# Designing a minibinder for a Nitrospirota cupin

The target is the Cupin 2 conserved barrel domain-containing protein from Nitrospirota.

Target sequence: MHIYNVSDLALNNECECVLGSTDLKTHACYLVYGVLKLDEKERLIKAGKGHEEIVCLTSGEVLLKGEKETFNLKQGQAFHIKGDEAYLMDNAGSVDAVYVIAGGHSEAHNHKWEG

Starting binder sequence: NVDPDFLQRRMDQIAQKSKNESKEKTVAKLAEFFSRLLKKGKLSKKSFKQARRFFRKHGLSYDIFLEKLKKLQ

A model of the two together, with the target as the first chain:
């Protein structure tokens, strides 16, 4: 069993750590740990092709700007990204925002990867 | 080696943040990012193939990228 220090990994890796198949040796799931610095704007958040994500904010407040909708996300709130949805995320609070993303393969894509 | 999804994610983010800047500045930022990964021993031939596809898709000069990356060594 390996314990990942994702907060330190994110700080040393452009404020975002991705634990995916390279680290986990599985394609069943991945995790993103990210820090959006105070005053930082327009960080692109989207699932990769064939993936879906749940974005959960653990600290701070952000504004998410998508093609069809714009909304705030506060600490303890989460939302689902599927398909080709993409959002630009702005820090809308007074502190660094911290988020965790849980991701996996979409149902349609799983058929193609089982081969 | 770097996770290809992480690599794609960061390249997309860098291009997005620099879209109002010159393409040469975007290429320079990508070279700086790749230089940091190269120093950590995290790049492979597949990483550079992925980068070449990204540069072609976004109309960015791959030759200038390689030149800048060599200078950062």
């Amino acid at each position: 069993m390996h314990i990942y220090n994702v907060s330190d990994l994110a700080l040393n890796n452009e404020c975002e750590c991705v634990l995916g198949s390279t680290d986990l040796k599985t394609h069943a799931c991945y995790l993103v740990y990210g820090v959006l610095k105070l005053d930082e704007k327009e960080r692109l958040i989207k699932a990769g092709k064939g993936h879906e994500e749940i974005v959960c904010l653990t600290s701070g407040e952000v504004l998410l700007k998508g093609e069809k909708e714009t909304f705030n996300l506060k600490q303890g709130q989460a939302f689902h990204i599927k398909g080709d949805e993409a959002y630009l995320m702005d820090n809308a609070g007074s502190v660094d925002a911290v988020y965790v993303i849980a991701g996996g393969h979409s149902e349609a894509h799983n058929h193609k990867w089982e081969g | 080696n770097v996770d290809p999804d992480f690599l794609q994610r960061r390249m997309d983010q860098i291009a997005q943040k620099s879209k109002n800047e010159s393409k040469e500045k975007t290429v320079a930022k990508l070279a700086e990012f790749f230089s940091r990964l190269l120093k950590k021993g995290k790049l492979s031939k597949k990483s550079f193939k992925q980068a070449r596809r990204f540069f072609r898709k976004h109309g960015l000069s791959y030759d200038i990228f390689l030149e800048k990356l060599k200078k950062l060594q």

All structures and shifts in binding described here are computed, not measured.

## R9F

With R9F, binding is expected to fall far below that of the reference, the best design so far, which for now is the starting binder. R9, in the binder's first helix, forms salt bridges with target E16 and E53, rests against V32 and hydrogen-bonds to the K46 backbone. Phenylalanine cannot supply those polar interactions, and the mutant has no reliable placement on the target.

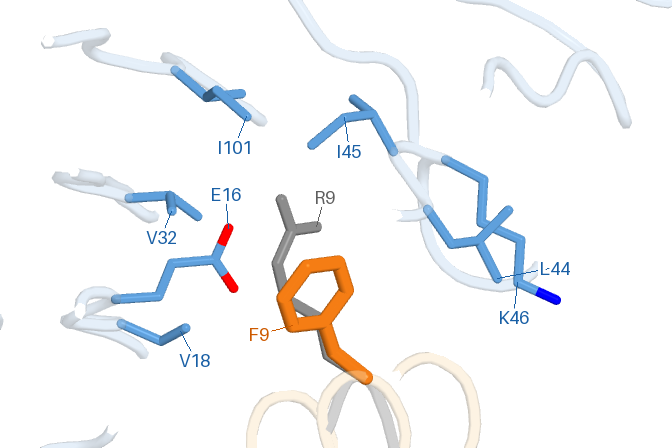
R9F overlaid on the reference pose near target E16, V32 and K46, with the old side chain gray, the new one orange and target residues blue. Each close-up shows one of several predicted models, with close polar atoms joined by dashes; the text follows the consensus of the predictions, so the two can differ.

## R9E, D12E and R36Y

Modeling suggests that this mutant loses much of its affinity. In the reference, binder R9 pairs with target E16 and E53, D12 with target K46, and R36, in helix 2, with target E14. The mutant's binding mode is uncertain. A glutamate facing two acids is a plausible culprit, but the three changes cannot be separated.

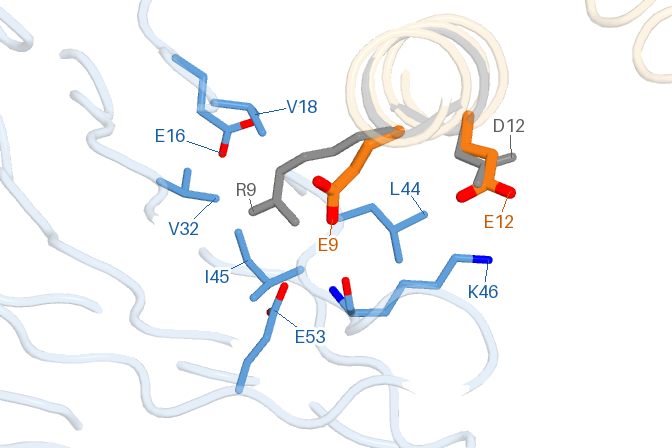
R9E and D12E overlaid on the reference pose near target E16, K46 and E53.

## Q16V

Our calculations indicate that Q16V favors complex formation. In helix 1, glutamine lies against target L44 and L88; valine keeps the L44 contact and probably suits this greasy surface better. Nearby, binder Q13 and K17 gain hydrogen bonds to the backbone of target E42 and K41, respectively. This mutant becomes the reference.

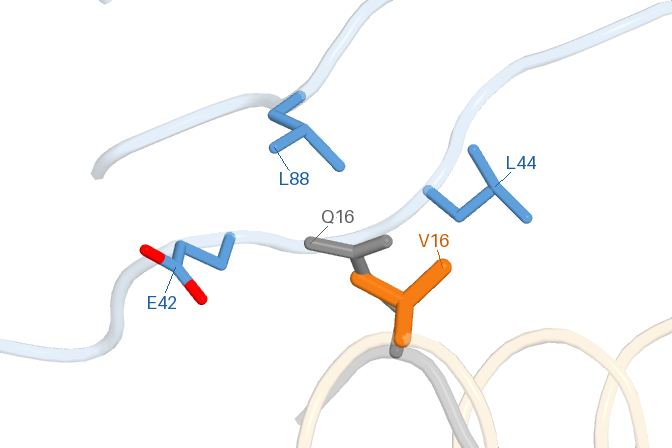
Q16V beside target E42, L44 and L88.

## D5L

With D5L, binding is expected to increase. The aspartate in helix 1 only grazes target V18, whereas leucine settles against V18 and Y30. Replacing a charge with a hydrocarbon side chain likely helps cover this hydrophobic patch. D5L is carried forward.

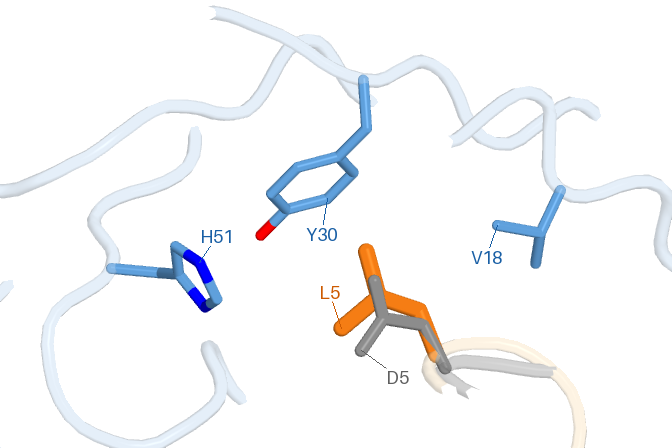
D5L near target V18, Y30 and H51.

## F6L

Modeling suggests that F6L leaves affinity about level. Phenylalanine touches target N13 and V18, and leucine retains only V18. Meanwhile, binder R10 trades its salt bridge with target E16 for one with E14 and gains backbone hydrogen bonds, which may compensate. The reference keeps F6.

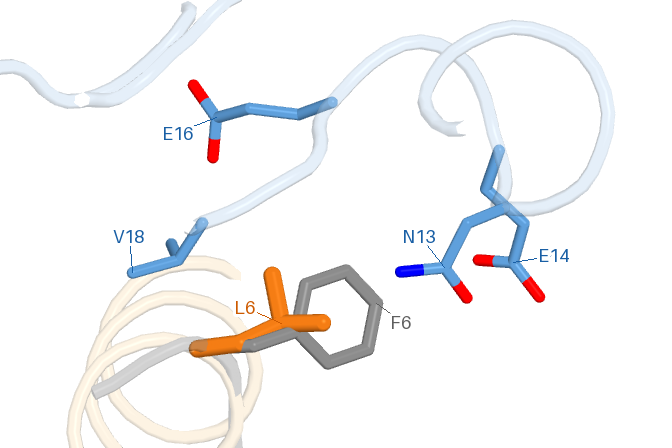
F6L among target N13, E14, E16 and V18.

## D12F

Our calculations indicate that D12F disfavors the complex. By now, binder D12 only brushes target L44 and K46. Phenylalanine makes firmer contact with L44, so the contacts do not readily explain the loss, although removing a negative charge near K46 could matter. D12 stays.

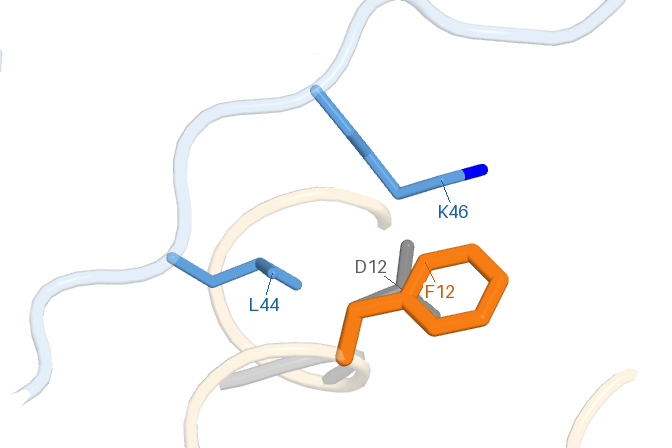
D12F beside target L44 and K46.

## L5G, Q13N and K17H

With these helix 1 changes, binding is expected to decrease. Glycine gives up the leucine's hold on target V18 and Y30. Asparagine keeps the hydrogen bond to the target L44 backbone but loses the one to E42, while histidine bonds to the E42 backbone instead of K41. Undoing the hydrophobic gain at position 5 probably contributes, though no change is isolated. None is kept.

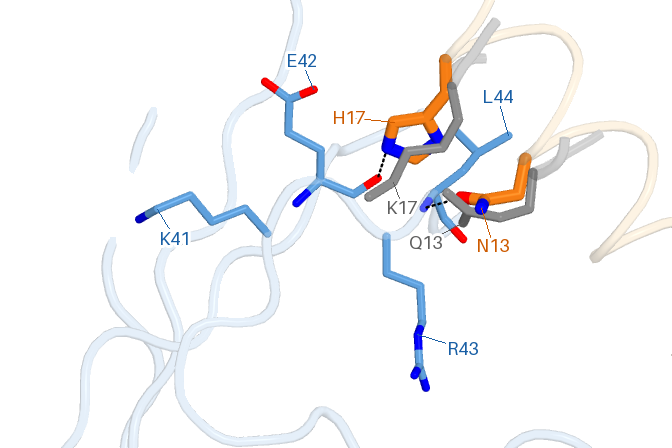
Q13N and K17H along target K41, E42, R43 and L44.

## K19R, K46R and R56K

Modeling suggests that this mutant gains affinity. In the binder loop after helix 1, K19 has no lasting target contact, whereas arginine forms a salt bridge with target E42. Binder V16 also picks up target L88. Binder positions 46 and 56, in helix 3, stay clear of the target. The new bridge is a likely explanation, but K19R is never tested alone. All three changes enter the reference.

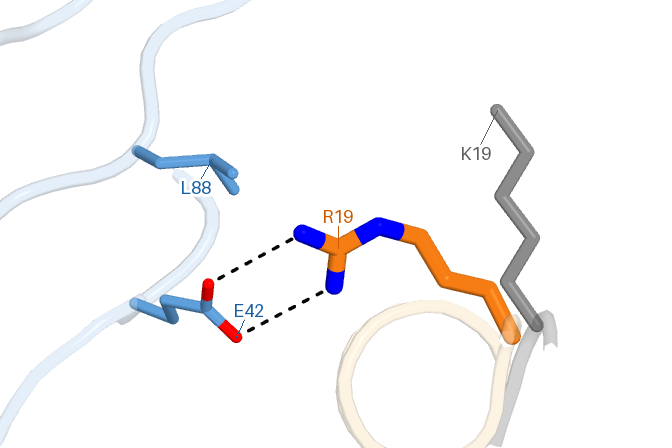
K19R near target E42 and L88.

## D3R

Our calculations indicate that D3R disfavors the complex. D3, in the binder's N-terminal loop, hydrogen-bonds to the backbone of target G20, S21 and T22 and to the T22 side chain, despite lying near the acidic D23. Arginine forms a salt bridge with D23 but loses those bonds, which apparently matter more than matching the charge. D3 stays.

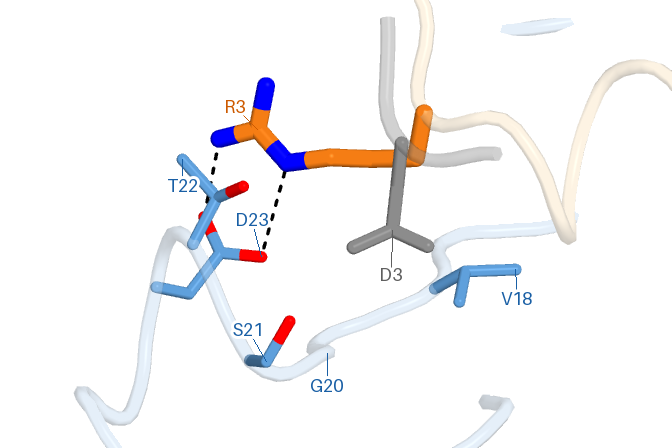
D3R beside target G20, S21, T22 and D23.

## D3Y

With D3Y, binding is expected to drop sharply. Tyrosine leans on target T22, with neither the aspartate's hydrogen bonds nor a bridge to D23. The site seems to need a compact hydrogen-bond acceptor, and the reference is unchanged.

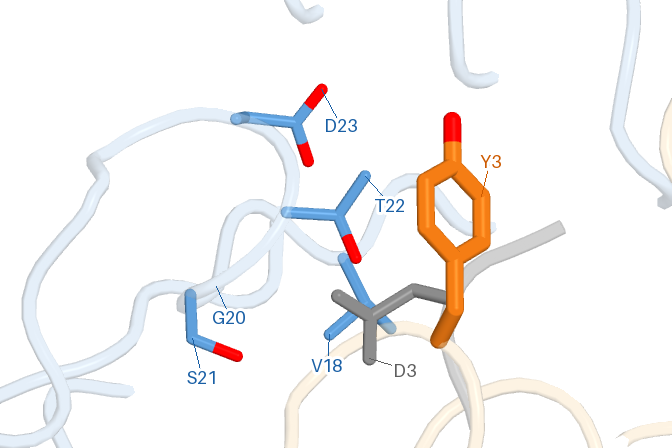
D3Y beside target G20, S21, T22 and D23.

## D3K, P4S and F6Q

Modeling suggests a large loss of affinity for this mutant. Lysine bridges to target D23 and bonds to the V18 backbone, but abandons G20 through T22. Serine loses the proline's faint touch on target T22. Glutamine stays against target V18 and adds hydrogen bonds to N13 and the E16 backbone. The loss fits the other position 3 mutants, although the accompanying changes may contribute. None is kept.

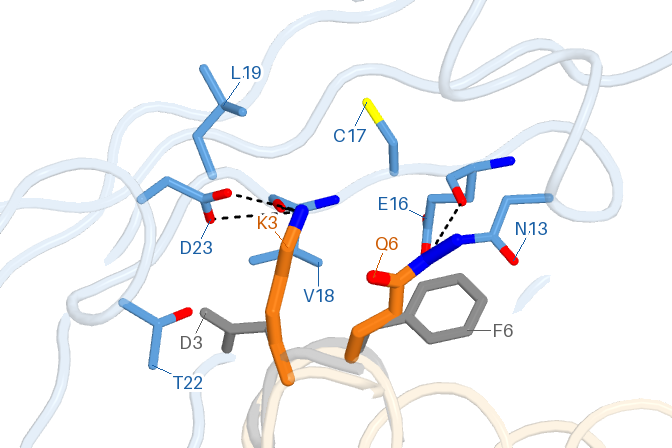
D3K and F6Q near target N13, E16, V18, T22 and D23.

## P4L, L5M and R9W

Our calculations indicate that these changes strongly disfavor the complex. Tryptophan spreads across target V18, Y30, V32, K46 and A47, but the salt bridges to E16 and E53 disappear. Methionine holds target Y30 without V18, L4 makes no lasting contact, and binder D3 loses some backbone hydrogen bonds. Broad nonpolar contact seems a poor substitute for charge pairing, though the changes act together. The reference stands.

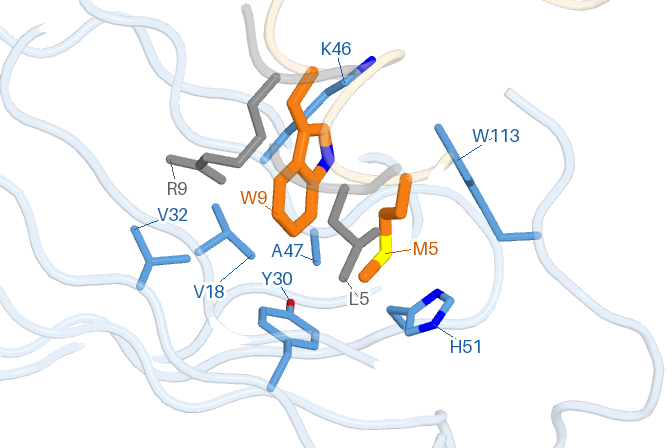
R9W and L5M near target V18, Y30, V32, K46 and A47.

## D3F, R9W and K17L

With this combination, binding is expected to weaken greatly. It replaces the binder residues that bond to target G20 through T22, to E16 and E53, and to the K41 backbone, all with hydrophobic ones. No trustworthy arrangement of the complex emerges, so new contacts cannot be assigned. The mutant is set aside.

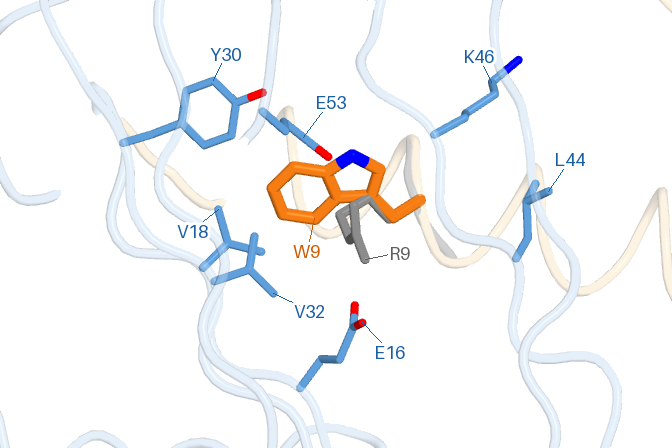
R9W overlaid on the reference pose near target E16, V32 and E53.

## N1Q

Modeling suggests that the binder retains its affinity with N1Q. Either amide only skims target T22 from the end of the chain, so the extra length seems unimportant. N1 stays.

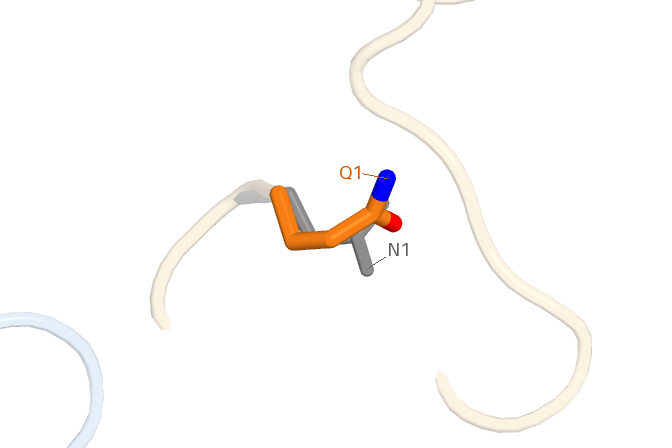
N1Q, with no target residue close enough to draw.

## K70A

Our calculations indicate that K70A is roughly neutral. Neither lysine nor alanine at this helix 4 position engages the target, which probably explains the indifference. K70 stays.

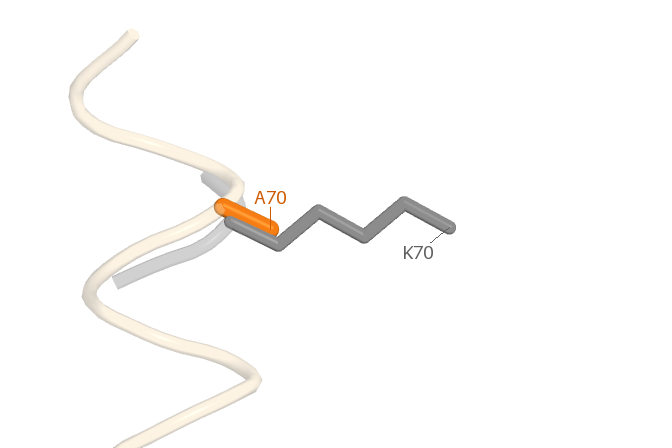
K70A, with no target residue in range.

## R52K

With R52K, binding is expected to stay about level. This helix 3 change preserves the charge, and neither side chain holds a target contact. Binder L5 loses its contact with target V18 without evident cost. R52 stays.

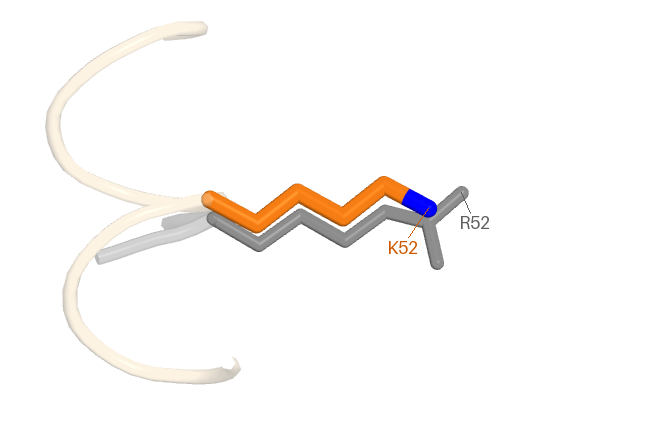
R52K, with no target residue nearby.

## R9Y

Modeling suggests that R9Y costs much of the affinity. Tyrosine touches target V18 and hydrogen-bonds to E53, but loses the V32 contact and the salt bridges to E16 and E53. A neutral hydroxyl apparently cannot replace the positive charge. R9 stays.

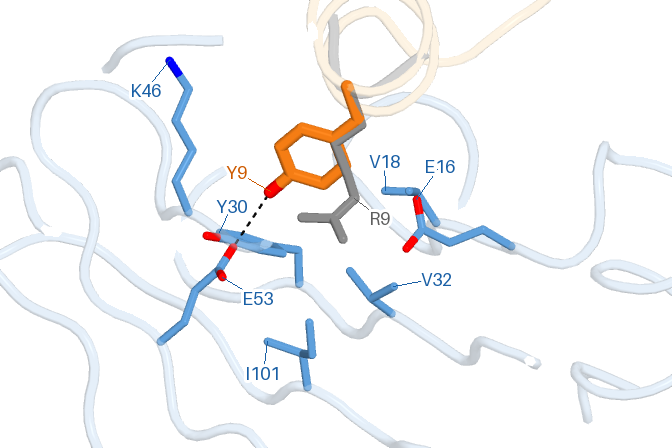
R9Y near target E16, V18, V32 and E53.

## The final design

The best design carries D5L, Q16V, K19R, K46R and R56K. Its interface is modelled with confidence, and it is predicted to bind far better than the starting binder.

Final sequence: NVDPLFLQRRMDQIAVKSRNESKEKTVAKLAEFFSRLLKKGKLSKRSFKQARRFFKKHGLSYDIFLEKLKKLQ

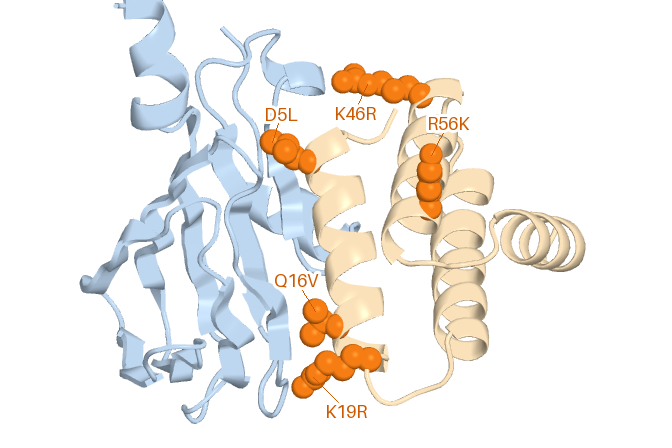
The final complex, with the target pale blue, the binder pale orange and side chains that differ from the start as orange spheres.

## What this target wants from a binder

The predictions favor two polar anchors: arginine at binder position 9, pairing with target E16 and E53, and aspartate at position 3, hydrogen-bonding to target G20 through T22. Every mutant that replaces either is predicted to bind less well.

Around these anchors, they favor aliphatic side chains on hydrophobic patches: leucine at binder position 5 against target V18 and Y30, and valine at 16 against L44 and L88. Position 6 accepts phenylalanine or leucine beside target V18.

With less direct evidence, they support binder Q13 and K17 bonding to the target backbone between K41 and L44, and R19 pairing with target E42. Binder R10, F33 and R36 also meet the target around E14 and E16, but are never changed alone. The changes at binder positions 1, 52 and 70 make little predicted difference.

The calculations argue against aromatic residues at binder positions 3, 9 and 12, and against giving up the hydrogen bonds of D3 for a salt bridge to target D23.